The binder, a nanobody, covers a patch of a putative ester cyclase from Sphingomonas. The patch takes in a face of the N-terminal helix, part of a second helix, a strand and nearby loops. All structures and binding outcomes here come from a model rather than from measurement.

Target: MNLEITYHAYLDYLNSKDLAQLERFVAENVIHNGQSVGLEGYRKMIADDQSDIPDLRFTAELLIADVSNIAARLRFDCHPKRRFRDIDVNGRRVIFHENVFYRFANGKIQEVWSVMDKAEIEKNVAAV

Starting nanobody: QVQLQESGGGLVQAGGSLRLSCAASGSTSNIITTGWYRQAPGKEREFVATITANGLTFYADSVKGRFTISRDNAKNTVYLQMNSLKPEDTAVYYCAVQGRVPSVPGRYGEYWGQGTQVTVSS

A model of the two together, with the target as the first chain:
Amino acid sequence: MNLEITYHAYLDYLNSKDLAQLERFVAENVIHNGQSVGLEGYRKMIADDQSDIPDLRFTAELLIADVSNIAARLRFDCHPKRRFRDIDVNGRRVIFHENVFYRFANGKIQEVWSVMDKAEIEKNVAAV
Amino acid sequence: QVQLQESGGGLVQAGGSLRLSCAASGSTSNIITTGWYRQAPGKEREFVATITANGLTFYADSVKGRFTISRDNAKNTVYLQMNSLKPEDTAVYYCAVQGRVPSVPGRYGEYWGQGTQVTVSS
Repeated sequence: MNLEITYHAYLDYLNSKDLAQLERFVAENVIHNGQSVGLEGYRKMIADDQSDIPDLRFTAELLIADVSNIAARLRFDCHPKRRFRDIDVNGRRVIFHENVFYRFANGKIQEVWSVMDKAEIEKNVAAV
Repeated sequence: QVQLQESGGGLVQAGGSLRLSCAASGSTSNIITTGWYRQAPGKEREFVATITANGLTFYADSVKGRFTISRDNAKNTVYLQMNSLKPEDTAVYYCAVQGRVPSVPGRYGEYWGQGTQVTVSS
């Protein structure tokens, strides 16, 4: 399995806004930032972000892959409708990044370490 | 750097078929995924289908079973076969590519075509 291709397929899938097939990409017992959230917890996290950001789109700006790991810098350019990550955005345009590491097992996302750059969101909101 | 040209749009009666083409040029060996998206007037852009460089395909629920995405590697062209078309399929259809930036390892770019109109009359 080429993780570069698999990960881009995953991002395209997320951008489809259809979360019913998430088990194709994510392990049942997935761990996110040290929490055993499981597939349903992971699905809810994404669904909540999609609800907060109607034009949410995952774009990989930088990606490094080895046989079992992905490191990605994701870029977002979007209009969260109200609050996002405790910031009142209220429909303003924000550009921000998420830096994330994934460990894959059996071709699926098994563990995720994610840091979202909230300061970029705060800066965009303050500039307007 | 990838340039994309869509073609094959037009006017068709409900229940009919169209085949869209997305011809790619430039750094085509660096393409990772090719997708089709659509935008109806006053609506947000919507995912339709994607095909990966190794042939995996994914479809939006609204088109699954009616639309088929495929690739002809010799022509660097991705097709969207649209069958059993409905008036709600009316939109401008765009193809988009995620591709490696040749000069910067680990960097990716997103490249879009200019779109082709599909109109489905009832």

Residues are numbered sequentially along each chain, not by an antibody scheme. Every change is in the binder, and each variant is built on and compared with the best design so far.

## Variant 1: N54F, E110Q

With N54F in CDR2 and E110Q in CDR3, predicted affinity decreases. F54 keeps the contact with target I5 and adds N2, while Q110 reduces a salt bridge with target R57 to a hydrogen bond. Binder T33, T52 and R107 also lose packing. Either change could be responsible, and neither is kept.

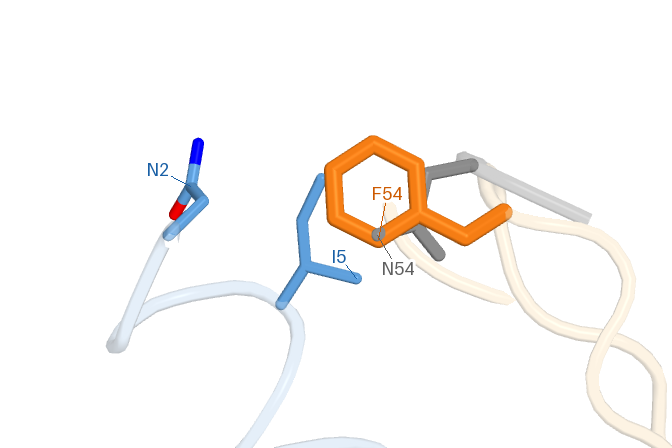
N54F beside target N2 and I5, with the old side chain gray, the new one orange and target residues blue. These views use one predicted model apiece and draw its polar contacts as dashes; the text counts only contacts that most of the models share.

## Variant 2: Y108G

Predicted affinity decreases sharply with Y108G in CDR3. The tyrosine packs against target E4, H8 and L63, hydrogen-bonds to E4 and pairs its backbone with E61. With glycine, the model cannot place the binder reliably, probably because that packing disappears and the loop becomes more flexible. The tyrosine stays.

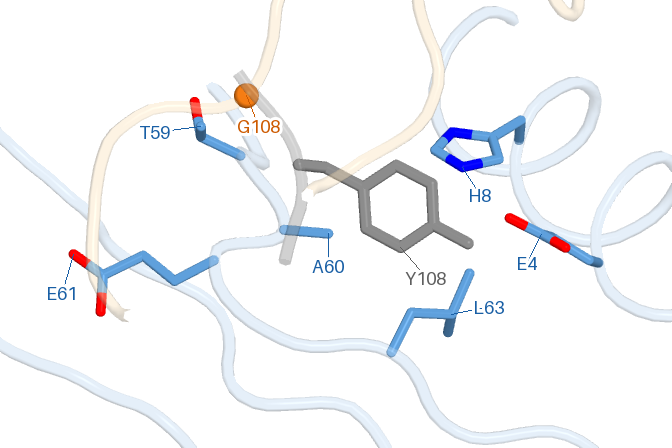
Y108G with target E4, H8, E61 and L63.

## Variant 3: T52K

T52K in CDR2 makes the modelled interface deteriorate greatly. Threonine rests against target I5, whereas the lysine variant has no dependable binding position. A long, charged side chain may not fit so close to the helix, and the change is dropped.

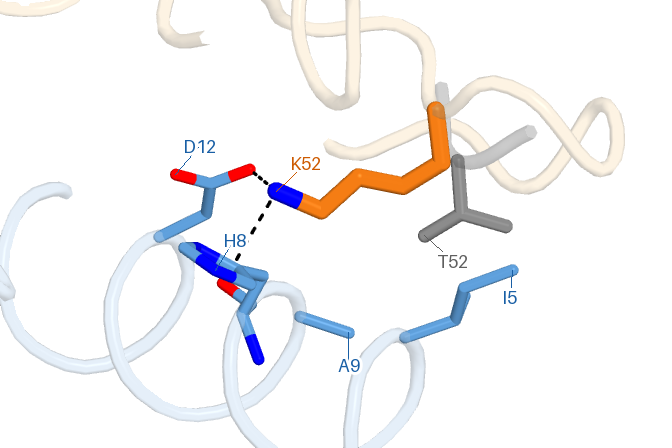
T52K with target I5, H8, A9 and D12.

## Variant 4: F58W, R100F

Combining F58W in CDR2 with R100F in CDR3 brings a large decrease in predicted affinity. F58 lies against target A9, R24 and F25, and R100 forms a salt bridge with target E4. Enlarging the ring or removing the charge could explain why no trustworthy complex emerges. Both are discarded.

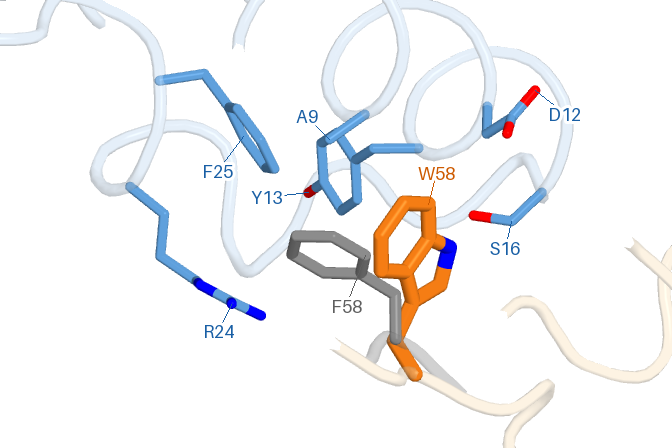
F58W with target A9, Y13, R24 and F25.

## Variant 5: N54R

With N54R in CDR2, predicted affinity increases. Arginine packs on target I5 as asparagine does, so the local contact does not explain the gain. Elsewhere, binder Y37 gains a hydrogen bond to target R57 and binder F47 reaches target N15, while binder I32 and T33 lose some helix contacts, suggesting a slight reseating. This becomes the best design so far.

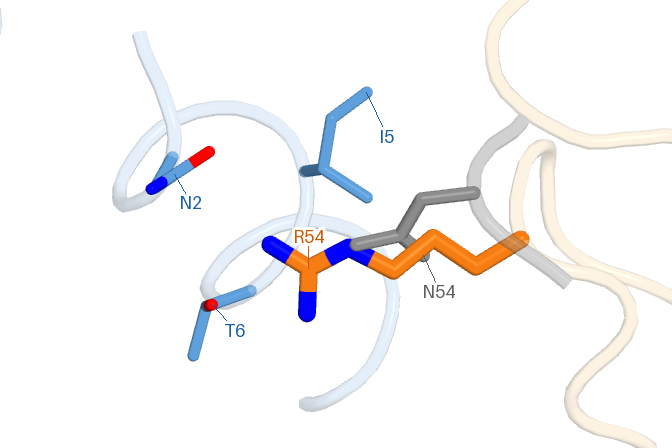
N54R with target N2, I5 and T6.

## Variant 6: T50K, F58Y

The modelled interface deteriorates severely with T50K and F58Y, both in CDR2. T50 touches target D12, and F58 now sits against target A9, D12, Y13 and F25. The variant cannot be docked with confidence. Lysine could in principle pair with D12, but its length or the added tyrosine hydroxyl may crowd the site. Neither is retained.

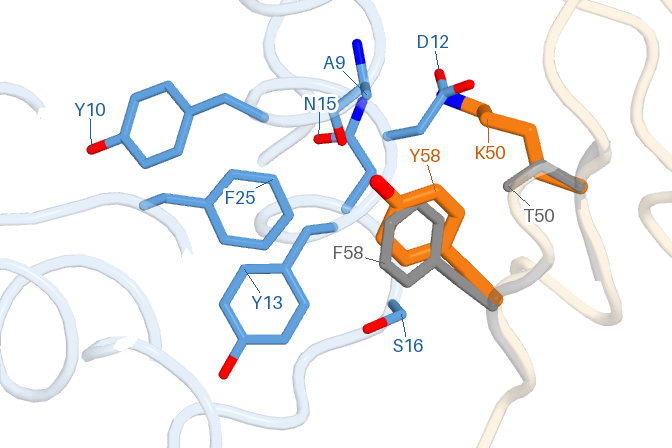
T50K and F58Y laid onto the earlier design's pose, with target A9, D12, Y13 and F25.

## Variant 7: L56N, Y59M

Predicted affinity decreases when CDR2 takes L56N and Y59M. L56 only grazes target A9 and R24, and asparagine makes no lasting contact. Position 59 brushes target S16 either way. Binder F58 loses its packing on target D12, so the effect may be indirect. The pair is dropped.

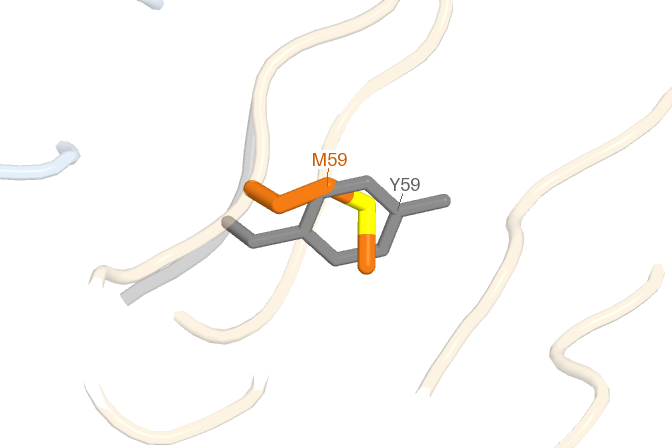
Y59M, with no target residue near enough to be drawn.

## Variant 8: Y108F, E110L

Y108F and E110L in CDR3 leave predicted affinity essentially unchanged. F108 loses the hydrogen bond to target E4 but keeps the packing and backbone pairing. L110 trades the salt bridge for packing on target R57 and T59. Both polar contacts appear dispensable in this combination, which is not carried forward.

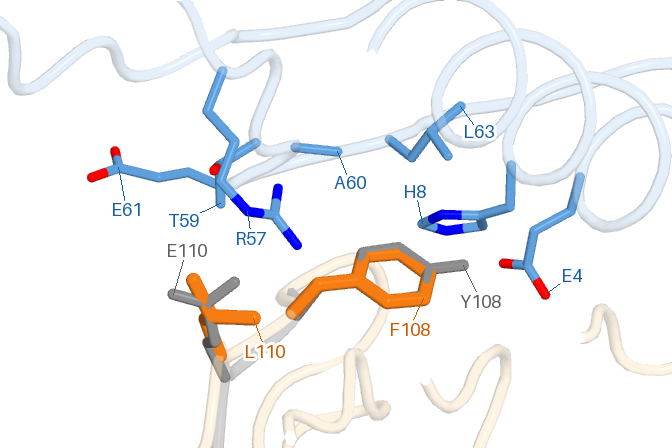
Y108F and E110L with target E4, H8, R57, T59 and L63.

## Variant 9: F58W, Y108F

Pairing F58W in CDR2 with Y108F in CDR3 causes a steep decrease in predicted affinity. W58 gives up target D12 and picks up R24, while F108 behaves as in variant 8. Since that variant tolerates F108, the bulkier tryptophan is the likelier cause, though it is not tested alone. Both are set aside.

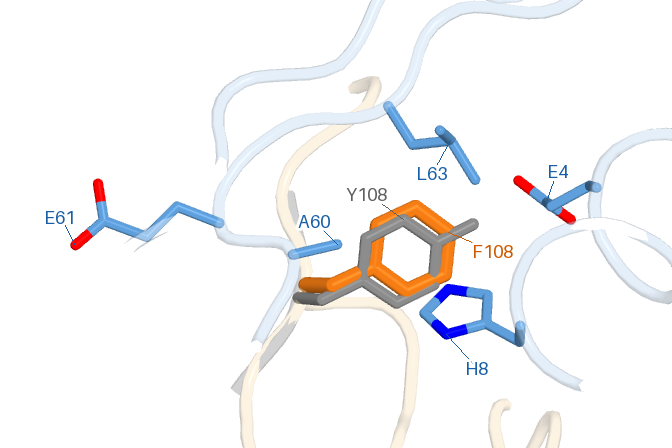
Y108F with target E4, H8, E61 and L63.

## Variant 10: Q98L, G106S

With Q98L and G106S in CDR3, the modelled interface holds about level. Q98 skims target R57, T59 and A60, whereas leucine packs on H8. S106 preserves the hydrogen bond to target L63, as suits a contact between backbones. The added packing brings no net benefit, and the design stays as it is.

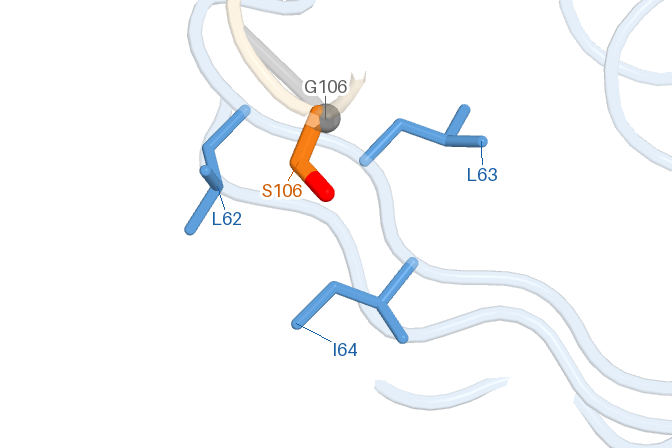
G106S with target L62, L63 and I64.

## Variant 11: T33R

For T33R in CDR1, predicted affinity decreases greatly. Threonine simply packs on target D12. Arginine adds a salt bridge to it, plus packing and hydrogen bonds with target H8, while binder T52 loses target A9. These contacts do not explain the loss, though burying a large charged group may cost more than it returns. Threonine stays.

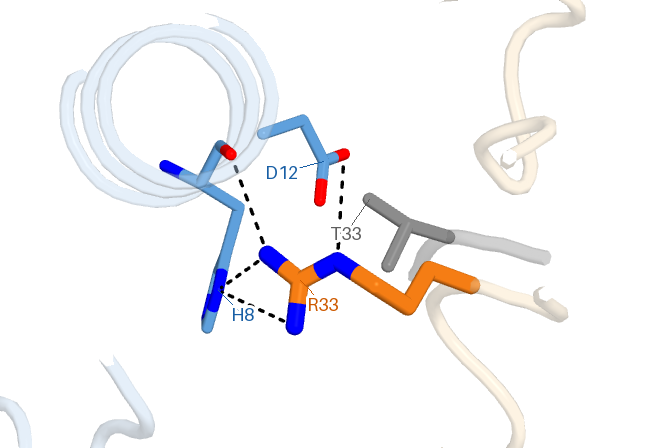
T33R with target H8 and D12.

## Variant 12: T52W, F58M

T52W and F58M in CDR2 make the modelled interface deteriorate markedly. T52 touches target A9, and F58 covers target A9, D12, Y13 and F25, but the variant finds no reliable placement. Tryptophan may be too large at 52, and methionine lacks the flat ring at 58. Neither is kept.

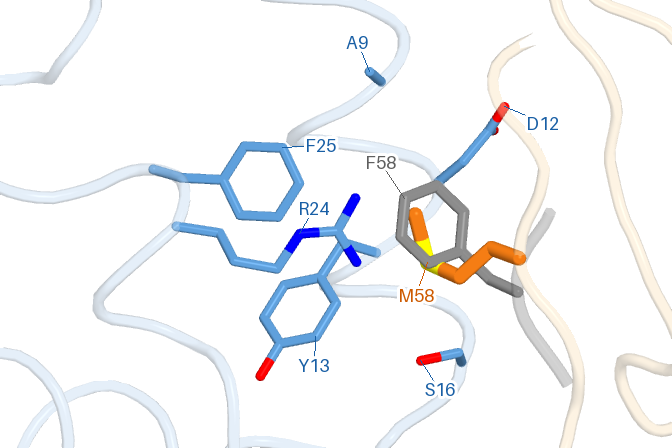
F58M with target A9, D12, Y13 and F25.

## Variant 13: T52N, S103G

With T52N in CDR2 and S103G in CDR3, predicted affinity increases greatly. N52 only lightly touches target I5, A9 and D12, and position 103 has no stable contact before or after. Binder T33 regains its hydrogen bond to target D12 and binder R107 packs on target L62, while binder T50 and F58 each lose a contact. A change in loop shape is plausible, but neither change can be credited alone. Both join the best design so far.

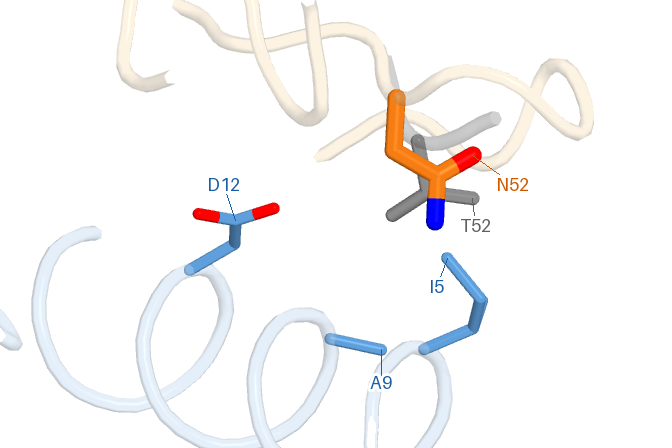
T52N with target I5, A9 and D12.

## Variant 14: F58Y, Y108N

A large decrease in predicted affinity follows F58Y in CDR2 and Y108N in CDR3. The binder shifts, and neither new residue holds a consistent contact. Position 58 loses target D12, Y13 and F25, and position 108 loses target E4, H8, E61 and L63. Making both sites more polar probably undermines their packing, and the pair is discarded.

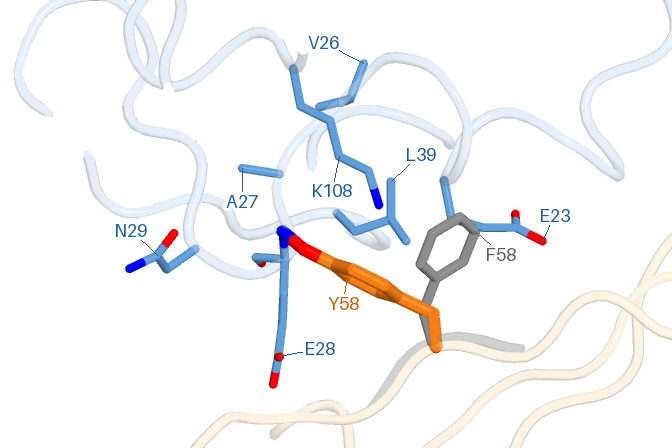
F58Y, with the old binder laid onto the new pose, near target E23, V26, A27 and E28.

## Variant 15: I32Y, R54I

The modelled interface deteriorates with I32Y in CDR1 and R54I in CDR2. Y32 extends the packing from target H8 to E4 and I5 and hydrogen-bonds to E4, while I54 scarcely reaches I5. Losing the arginine favored in variant 5 may outweigh those additions, although tyrosine could also contribute. Neither is retained.

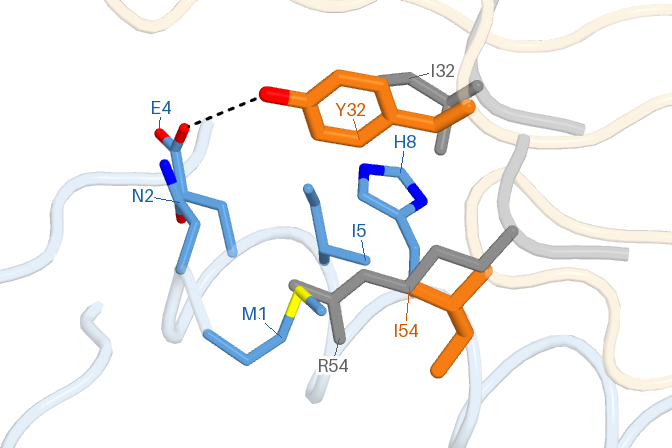
I32Y and R54I with target E4, I5 and H8.

## Variant 16: A53V, Y108I

Predicted affinity increases with A53V in CDR2 and Y108I in CDR3. Valine packs on target I5, where alanine has no regular contact. I108 gives up target E4 and adds A60, keeping H8, L63 and the backbone pairing with E61. Both plausibly supply well-fitting nonpolar surface, though their shares are unknown. Both are kept.

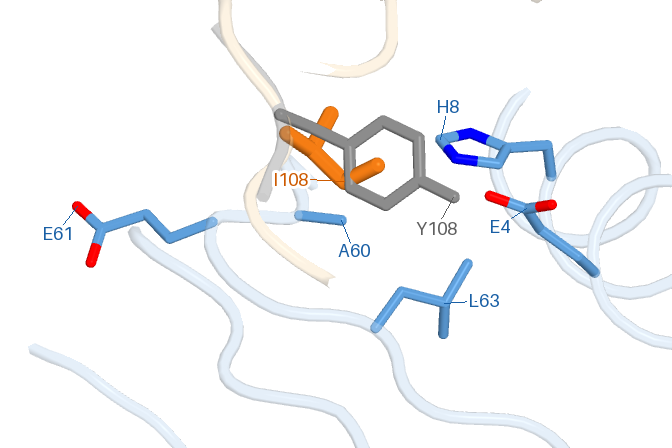
Y108I with target E4, H8, A60, E61 and L63.

## The resulting design

Variant 16 is the best overall, carrying T52N, A53V, N54R, S103G and Y108I. Its predicted affinity is far higher than at the start, and its interface is modelled with confidence.

Final nanobody: QVQLQESGGGLVQAGGSLRLSCAASGSTSNIITTGWYRQAPGKEREFVATINVRGLTFYADSVKGRFTISRDNAKNTVYLQMNSLKPEDTAVYYCAVQGRVPGVPGRIGEYWGQGTQVTVSS

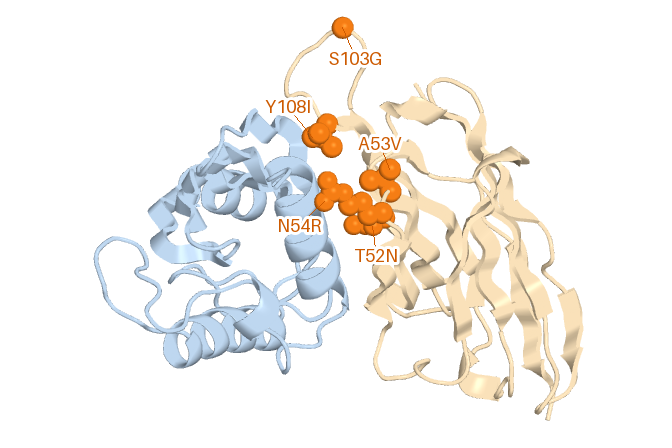
The final complex, with the target pale blue, the binder pale orange and side chains that differ from the start as orange spheres.

## What this target wants

The predictions favor two packing anchors. One is binder F58, against target A9, D12, Y13 and F25. Every variant replacing it fares far worse, although each carries a second change. The other is a sizeable hydrophobic residue at binder 108, between target H8 and L63. Tyrosine, phenylalanine and isoleucine all appear in well-rated designs, while the glycine and asparagine variants do poorly. Backbone hydrogen bonds from binder 106 and 108 to target L63 and E61 hold CDR3 along the strand.

Along the helix, the model prefers compact side chains at binder 33, 50 and 52, with V53 and R54 against target I5. At the edges, the final design pairs binder R100, E110 and K64 with target E4, R57 and D18, though E110 appears replaceable.

The predictions argue against long or bulky residues at binder 33, 50 and 52, even where a salt bridge to target D12 looks attractive. Extra contacts alone do not ensure higher predicted affinity.